The binder covered a stretch of helices and loops, with hydrophobic side chains scattered among charged ones, on a peptidase C1A papain C-terminal domain-containing protein from Actinomycetes.

The target sequence, possibly one domain of that protein, was: MGNRGLVDSGFVYEKYEERPHPGMRLGRNQWLDGRSLSYMVENDAREMSGALDDQRWDRVLPILDQGQLGSCTGNAGAGALGTQPFYDAVGHAVLPAGDAAAAQAFAVQLYADATVADGYSGTYPPDDTGSSGLAVCKVLKSRGVIAGYRWARSPYGLLRLLQKGPVLQGMPWYTAFFEPDADGFIDADPAWPGSGISGGHEVEAVGVEIDSADAFSSALIYANSWGTGWGDAGYFRMRLRTYERLTGVDLKQFVV

The starting design, a 93-residue helical minibinder, was: DKKEIFFSFLKLQYIFQILEENIKFKKELEKKKDNKDAKKELKKLKKVLKKQFKLFLEQAKEFLKLYEKYGKDDERYQKMIKKIKKILKEIFK

Structure prediction before any mutation:
Amino acid sequence: MGNRGLVDSGFVYEKYEERPHPGMRLGRNQWLDGRSLSYMVENDAREMSGALDDQRWDRVLPILDQGQLGSCTGNAGAGALGTQPFYDAVGHAVLPAGDAAAAQAFAVQLYADATVADGYSGTYPPDDTGSSGLAVCKVLKSRGVIAGYRWARSPYGLLRLLQKGPVLQGMPWYTAFFEPDADGFIDADPAWPGSGISGGHEVEAVGVEIDSADAFSSALIYANSWGTGWGDAGYFRMRLRTYERLTGVDLKQFVV
Amino acid sequence: DKKEIFFSFLKLQYIFQILEENIKFKKELEKKKDNKDAKKELKKLKKVLKKQFKLFLEQAKEFLKLYEKYGKDDERYQKMIKKIKKILKEIFK
């Protein structure tokens, strides 16, 4: 799980090399604040007691399209700023949500600033080597757009965070995930674990549909950044059991 | 109801992840106990681990109650029982 050091303030780094997939670019590397992992539990008593219900957050921002750029971290960040409750709280003041081209340019600039802020070599422009959702959060905080951010990794953490708003999710992207089924499920082919990892992707989790008969079949709902022609009008789904099986995932949620 | 054991299972997975990471971190700090910064971190970490251990015991007890009602035929929950026992051995070592 990357390098963890005392002098490095407990940051954990893991690079995700991208295998080419034209028109469906990725661009996420893992960067975690390991000290946050050490201290999460102090707030958990309140998080352990709340209800977990169906949730779908309203995204005001249209689905964006990365084109040929590995800007998924910037696109996910813009998406979350363009989704309630964060749009009304902070996003409306900075995100040009009524103009898709301007919004994509905003996402690209956010990605570019994140490449400067992250711990990886290479800054965009000209180096299109990806960034992290954590770097995006740090950029937005340094600009005063958000007050801070929460983080998690576990399936439970995801469900808790989704009760409060959308979530930026970094994850390995398996080759099978490029082809969702008719309902948007990227994990419909049970052979997906053998398809290999094509890189790291950052996406916006916007909801969950709890399955009361088999909770591991609960559907997580995401906004992607490959245009509306992909998936379910630009959205995709995955089962909670699939999230549980993934390694190298991380979650960030704005505090506004 | 069956949703309760599922959420209890997920809470424990979360707690296990944190405990495992912090036990590893504690062992690394103990190798460097001549370092002033490492001593400071170790003191903080011991306080955090005490709170996390208490939380683990509370949630493990709740899971065991739900397991007896709902979970005995589920391989995933059976594996969780084994993980609880393993963690208890490591903490009391």

All structures and binding outcomes here were computed, and none came from an assay. Each step mutated the parent sequence, meaning the best binder up to that point.

The first step changed glutamate 21 to isoleucine in binder helix 1, where the glutamate formed a salt bridge with target Arg153. The mutant was predicted to stick less well than the parent sequence and was dropped. It could not be placed reliably on the target, so the lost charge pair was only a plausible explanation.

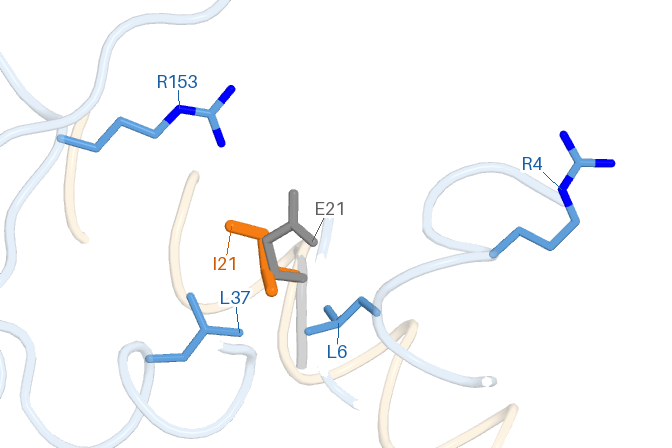
Glutamate 21 to isoleucine near target Leu37 and Arg153, with the old side chain gray, the new one orange and target residues blue. These views use one predicted model apiece and draw its polar contacts as dashes; the discussion ignores those that don't recur across predictions.

Next came tyrosine 77 to phenylalanine in helix 3, at a residue that only grazed target Phe216. The variant showed better predicted binding and became the parent sequence. Phe77 made no lasting target contact, but binder Phe6 gained target Asp214 and binder Phe7 gained target Ala215. Removing the hydroxyl may have helped indirectly, by letting helix 1 settle differently.

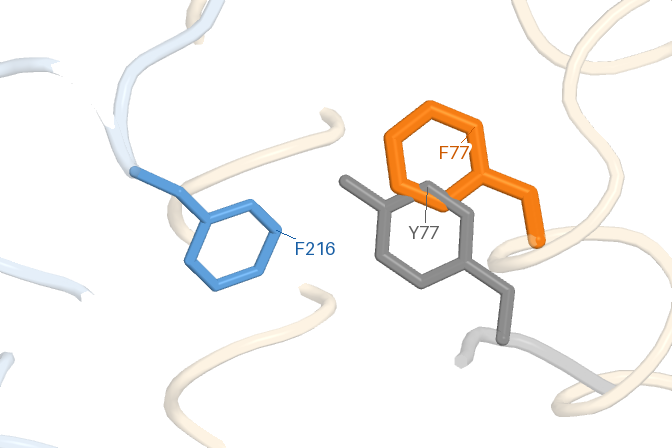
Tyrosine 77 to phenylalanine, beside target Phe216.

Tyrosine 14 to serine removed a helix 1 ring that lay against target Met40, Glu42, Arg153 and Ser154. Predicted affinity improved greatly, and the mutation was kept. The serine hydrogen-bonded to target Ser154 and the backbone of Tyr156, and packed against that tyrosine. Binder Gln13, Gln17 and Ile18 also gained contacts, suggesting that the bulky ring had held the helix off the surface.

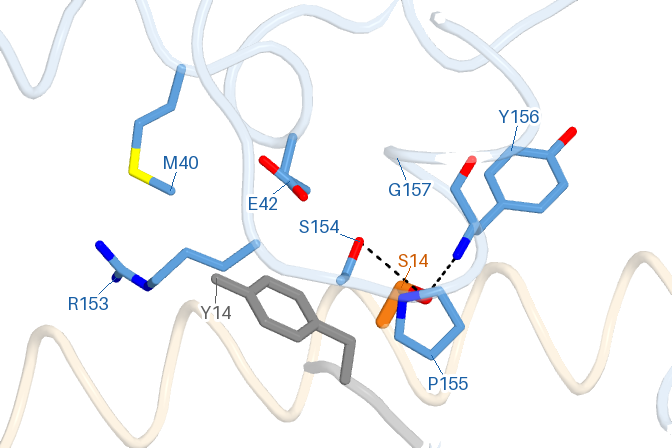
Tyrosine 14 to serine, among target Met40, Ser154 and Tyr156.

In helix 2, glutamate 41 to aspartate shortened a side chain resting on target Arg35. Computed binding stayed about level, so the parent sequence stood. The aspartate hydrogen-bonded to the backbone of target Gly10, while binder Ser14 lost its bond to target Ser154. Small gains and losses may have cancelled.

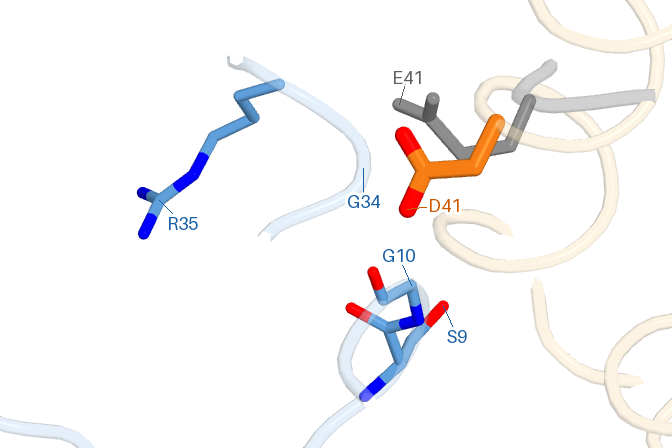
Glutamate 41 to aspartate, with target Gly10 and Arg35.

Glutamine 17 to tyrosine put a ring where helix 1 touched target Ser154. This hurt predicted binding and was discarded. The tyrosine reached target Arg153 as well, but binder Gln13 came away from target Glu244, and binder Arg76 from target Phe216. Accommodating the ring perhaps cost more than it returned.

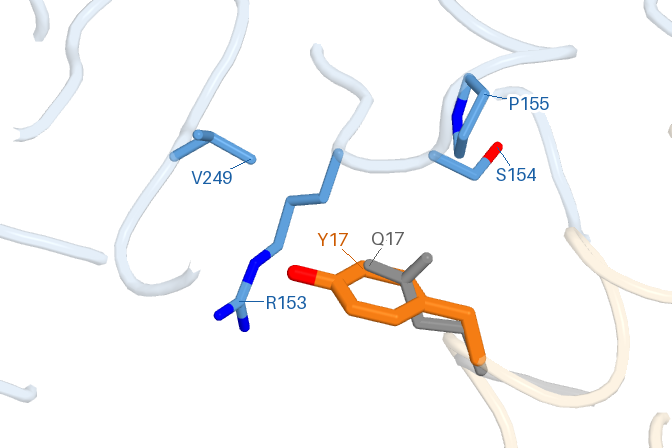
Glutamine 17 to tyrosine, next to target Arg153 and Ser154.

Phenylalanine 6 to methionine altered the early part of helix 1, where the ring met target Asp214 and Phe216. In the model this left the design better at binding, and it was carried forward. Methionine kept both partners and added target Ala215, probably because a flexible chain followed the loop more easily. Binder Ser14 lost its bond to target Ser154, which therefore seemed dispensable.

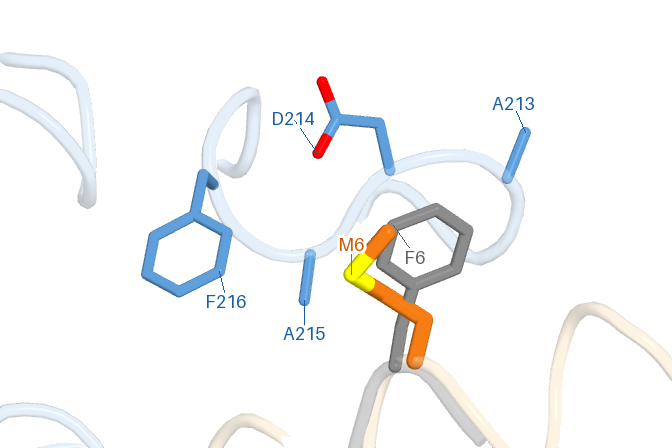
Phenylalanine 6 to methionine, along target Asp214, Ala215 and Phe216.

Serine 14 to glutamate replaced the small residue bonded to the backbone of target Tyr156. This binder was predicted to hold on far more weakly, and serine stayed. The glutamate formed a salt bridge with target Arg160 and hydrogen bonds to Ser154 and the Gly157 backbone, but the binder shifted, its Met6, Leu10 and Ile18 each losing packing. The new polar bonds apparently could not pay for displacing the helix.

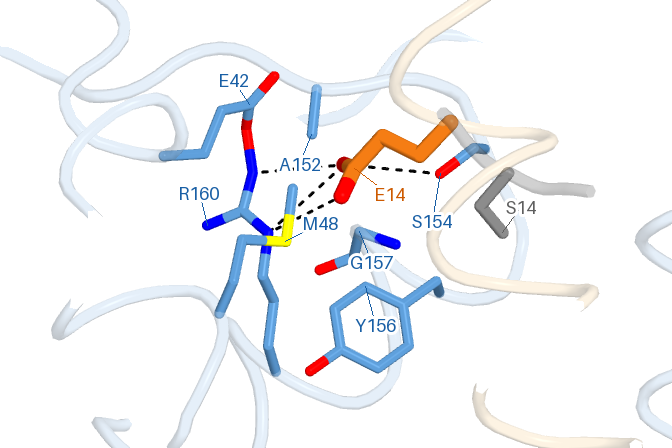
Serine 14 to glutamate, with target Ser154, Tyr156, Gly157 and Arg160.

The next step combined serine 14 to asparagine, glutamate 21 to methionine, aspartate 37 to asparagine and alanine 38 to proline. The first two residues had engaged target Tyr156 and Arg153, respectively, while the helix 2 pair merely brushed target Ser9. The variant showed much poorer predicted binding and was set aside. No dependable arrangement of the complex emerged. Crowding at position 14, the missing salt bridge and proline in a helix were all suspects, but none was isolated.

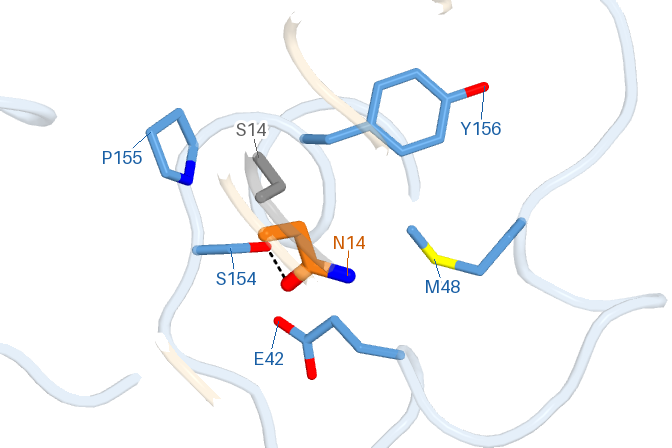
Serine 14 to asparagine, near target Ser154, Pro155 and Tyr156.

Another combination followed: phenylalanine 9 to tyrosine in helix 1, with glutamate 41 to phenylalanine, glutamine 52 to asparagine and leucine 55 to valine in helix 2. In that order, the old residues lay on target Phe216, skimmed Gly10, Gly34 and Arg35, hydrogen-bonded to Asn43, and touched Ala45. Modelled affinity improved, and all four entered the parent sequence. Binder Tyr9 and Asn52 kept their partners, and Val55 met target Asn43 and Asp44. Binder Phe41 spread across target Gly10, Phe11, Asp33, Gly34 and Leu37. That was the most conspicuous change, though this step alone could not assign credit.

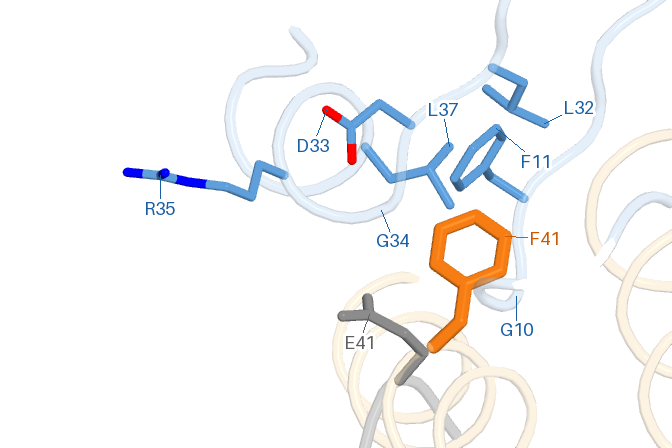
Glutamate 41 to phenylalanine, among target Gly10, Phe11, Gly34 and Leu37.

Phenylalanine 7 to tryptophan enlarged a helix 1 ring seated against target Leu52, Ile210, Ser212 and Ala215. Predicted binding moved downward, so phenylalanine remained. Tryptophan touched the same residues, and the contacts did not explain the loss.

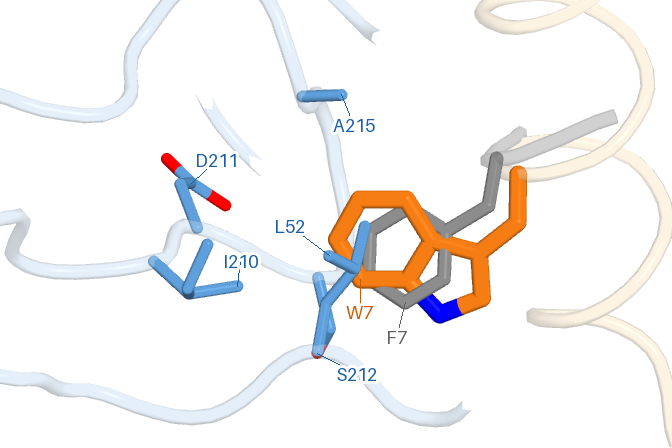
Phenylalanine 7 to tryptophan, with target Leu52, Ile210, Ser212 and Ala215.

Valine 48 to leucine added a carbon where helix 2 met target Leu37. It hurt computed binding badly and was not kept. Leucine still touched that residue, but binder Phe25, Phe41 and Lys51 lost target Leu32, Phe11 and Asn43, respectively. The longer side chain probably acted as a wedge.

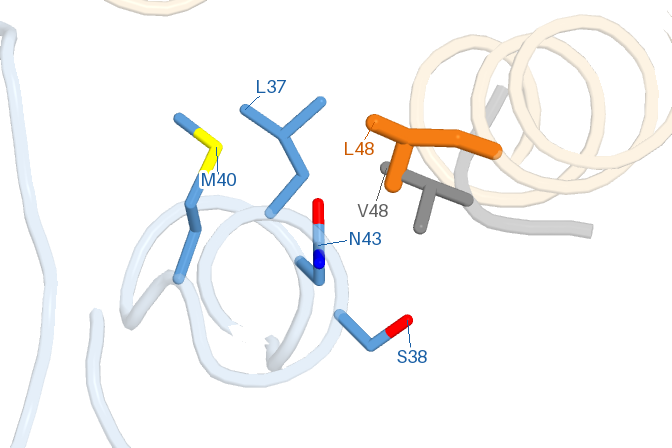
Valine 48 to leucine, beside target Leu37 and Asn43.

Phenylalanine 41 to glutamate restored the starting residue in place of the ring covering the target patch around Phe11 and Leu37. In the model this left the design far worse at binding, and the ring was retained. Glutamate managed only a hydrogen bond to the backbone of target Gly34. This reversal isolated Phe41 as important to the parent sequence, presumably through its broad packing.

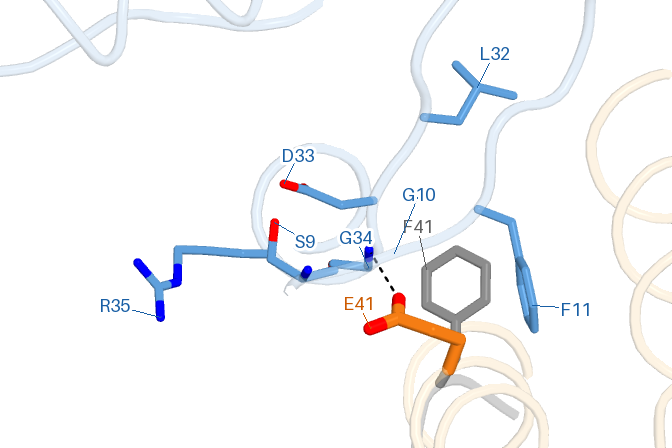
Phenylalanine 41 to glutamate, near target Gly10, Phe11 and Gly34.

Phenylalanine 25 to tyrosine added a hydroxyl to a helix 1 ring lying on target Val12, Leu32 and Leu37. The mutant was expected to stick about as well as the parent sequence, which went unchanged. Tyrosine kept target Val12 and Leu32 but lost Leu37, so the site seemed to tolerate the hydroxyl without profiting from it.

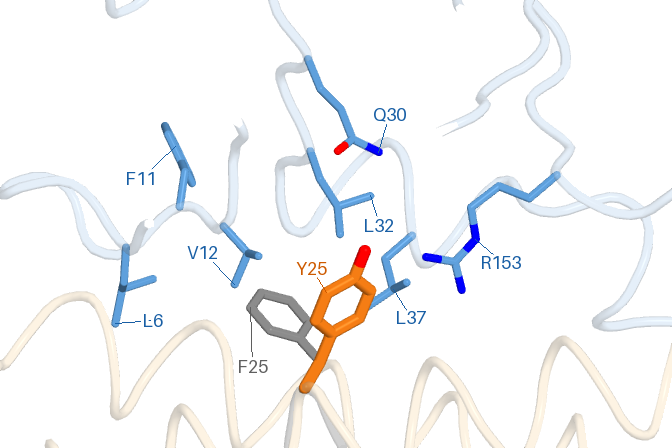
Phenylalanine 25 to tyrosine, among target Val12, Leu32 and Leu37.

Lysine 11 to aspartate reversed the charge of a helix 1 residue that lay along target Met48 and Tyr156 and hydrogen-bonded to the Met48 backbone. The variant showed far poorer predicted binding and was rejected. Only the contact with target Tyr156 survived, likely because aspartate was too short and could not donate a hydrogen bond to a backbone carbonyl.

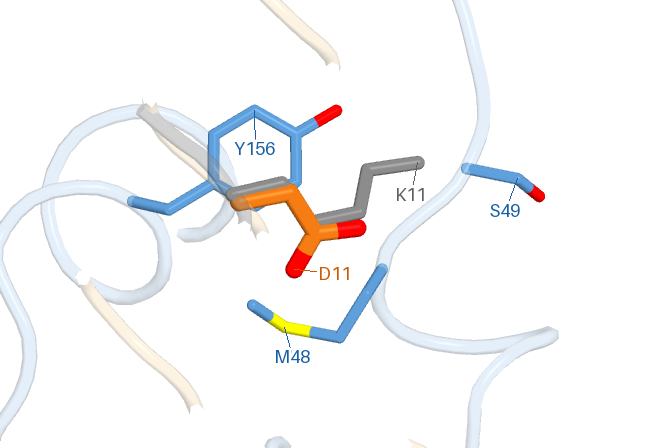
Lysine 11 to aspartate, with target Met48, Ser49 and Tyr156.

Serine 14 to glutamine put a longer, neutral side chain at the position bonded to the backbone of target Tyr156. Predicted affinity worsened sharply, and serine again stayed. Glutamine bonded to target Ser154 instead, and the binder moved, pulling its Lys3 off target Ser212 and its Phe7 off target Ile210 and Ser212. Taken with tyrosine and glutamate, this pointed to size more than charge as the difficulty.

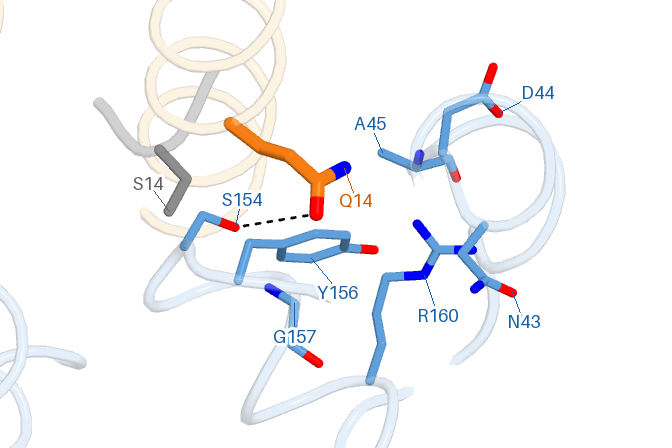
Serine 14 to glutamine, near target Ser154, Tyr156 and Gly157.

The best design overall carried Met6, Tyr9, Ser14, Phe41, Asn52, Val55 and Phe77. It was predicted to bind far better than the starting design, with a confidently modelled interface.

Its sequence was: DKKEIMFSYLKLQSIFQILEENIKFKKELEKKKDNKDAKKFLKKLKKVLKKNFKVFLEQAKEFLKLYEKYGKDDERFQKMIKKIKKILKEIFK

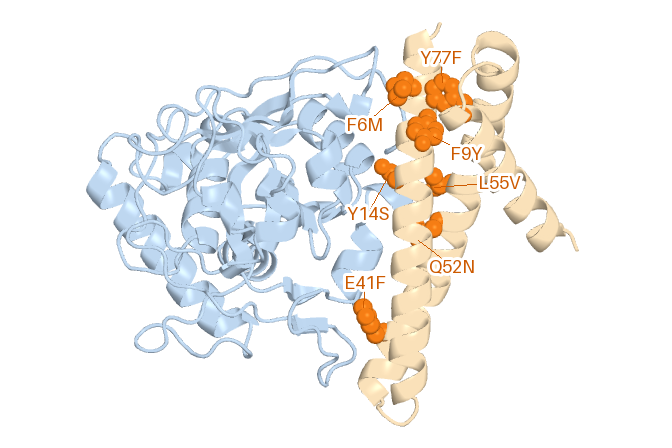
The whole final complex, with the target pale blue, the binder pale orange and side chains that differ from the start as orange spheres.

Along binder helix 1, the predictions favored a small serine at position 14 against the backbone of target Tyr156, lysine at 11 reaching target Met48, and glutamate at 21 paired with target Arg153. Hydrophobic packing flanked these, with methionine preferred at 6, phenylalanine at 7, and either phenylalanine or tyrosine at 25. On helix 2 they favored an aromatic ring over an acid at 41, near target Phe11, and a compact valine at 48 against target Leu37. In helix 3, phenylalanine was preferred at 77 despite lacking a steady contact. The predictions disfavored giving up the polar partnerships at 11 and 21, and adding bulk at 7, 14, 17 or 48, even where the larger residue made new contacts of its own.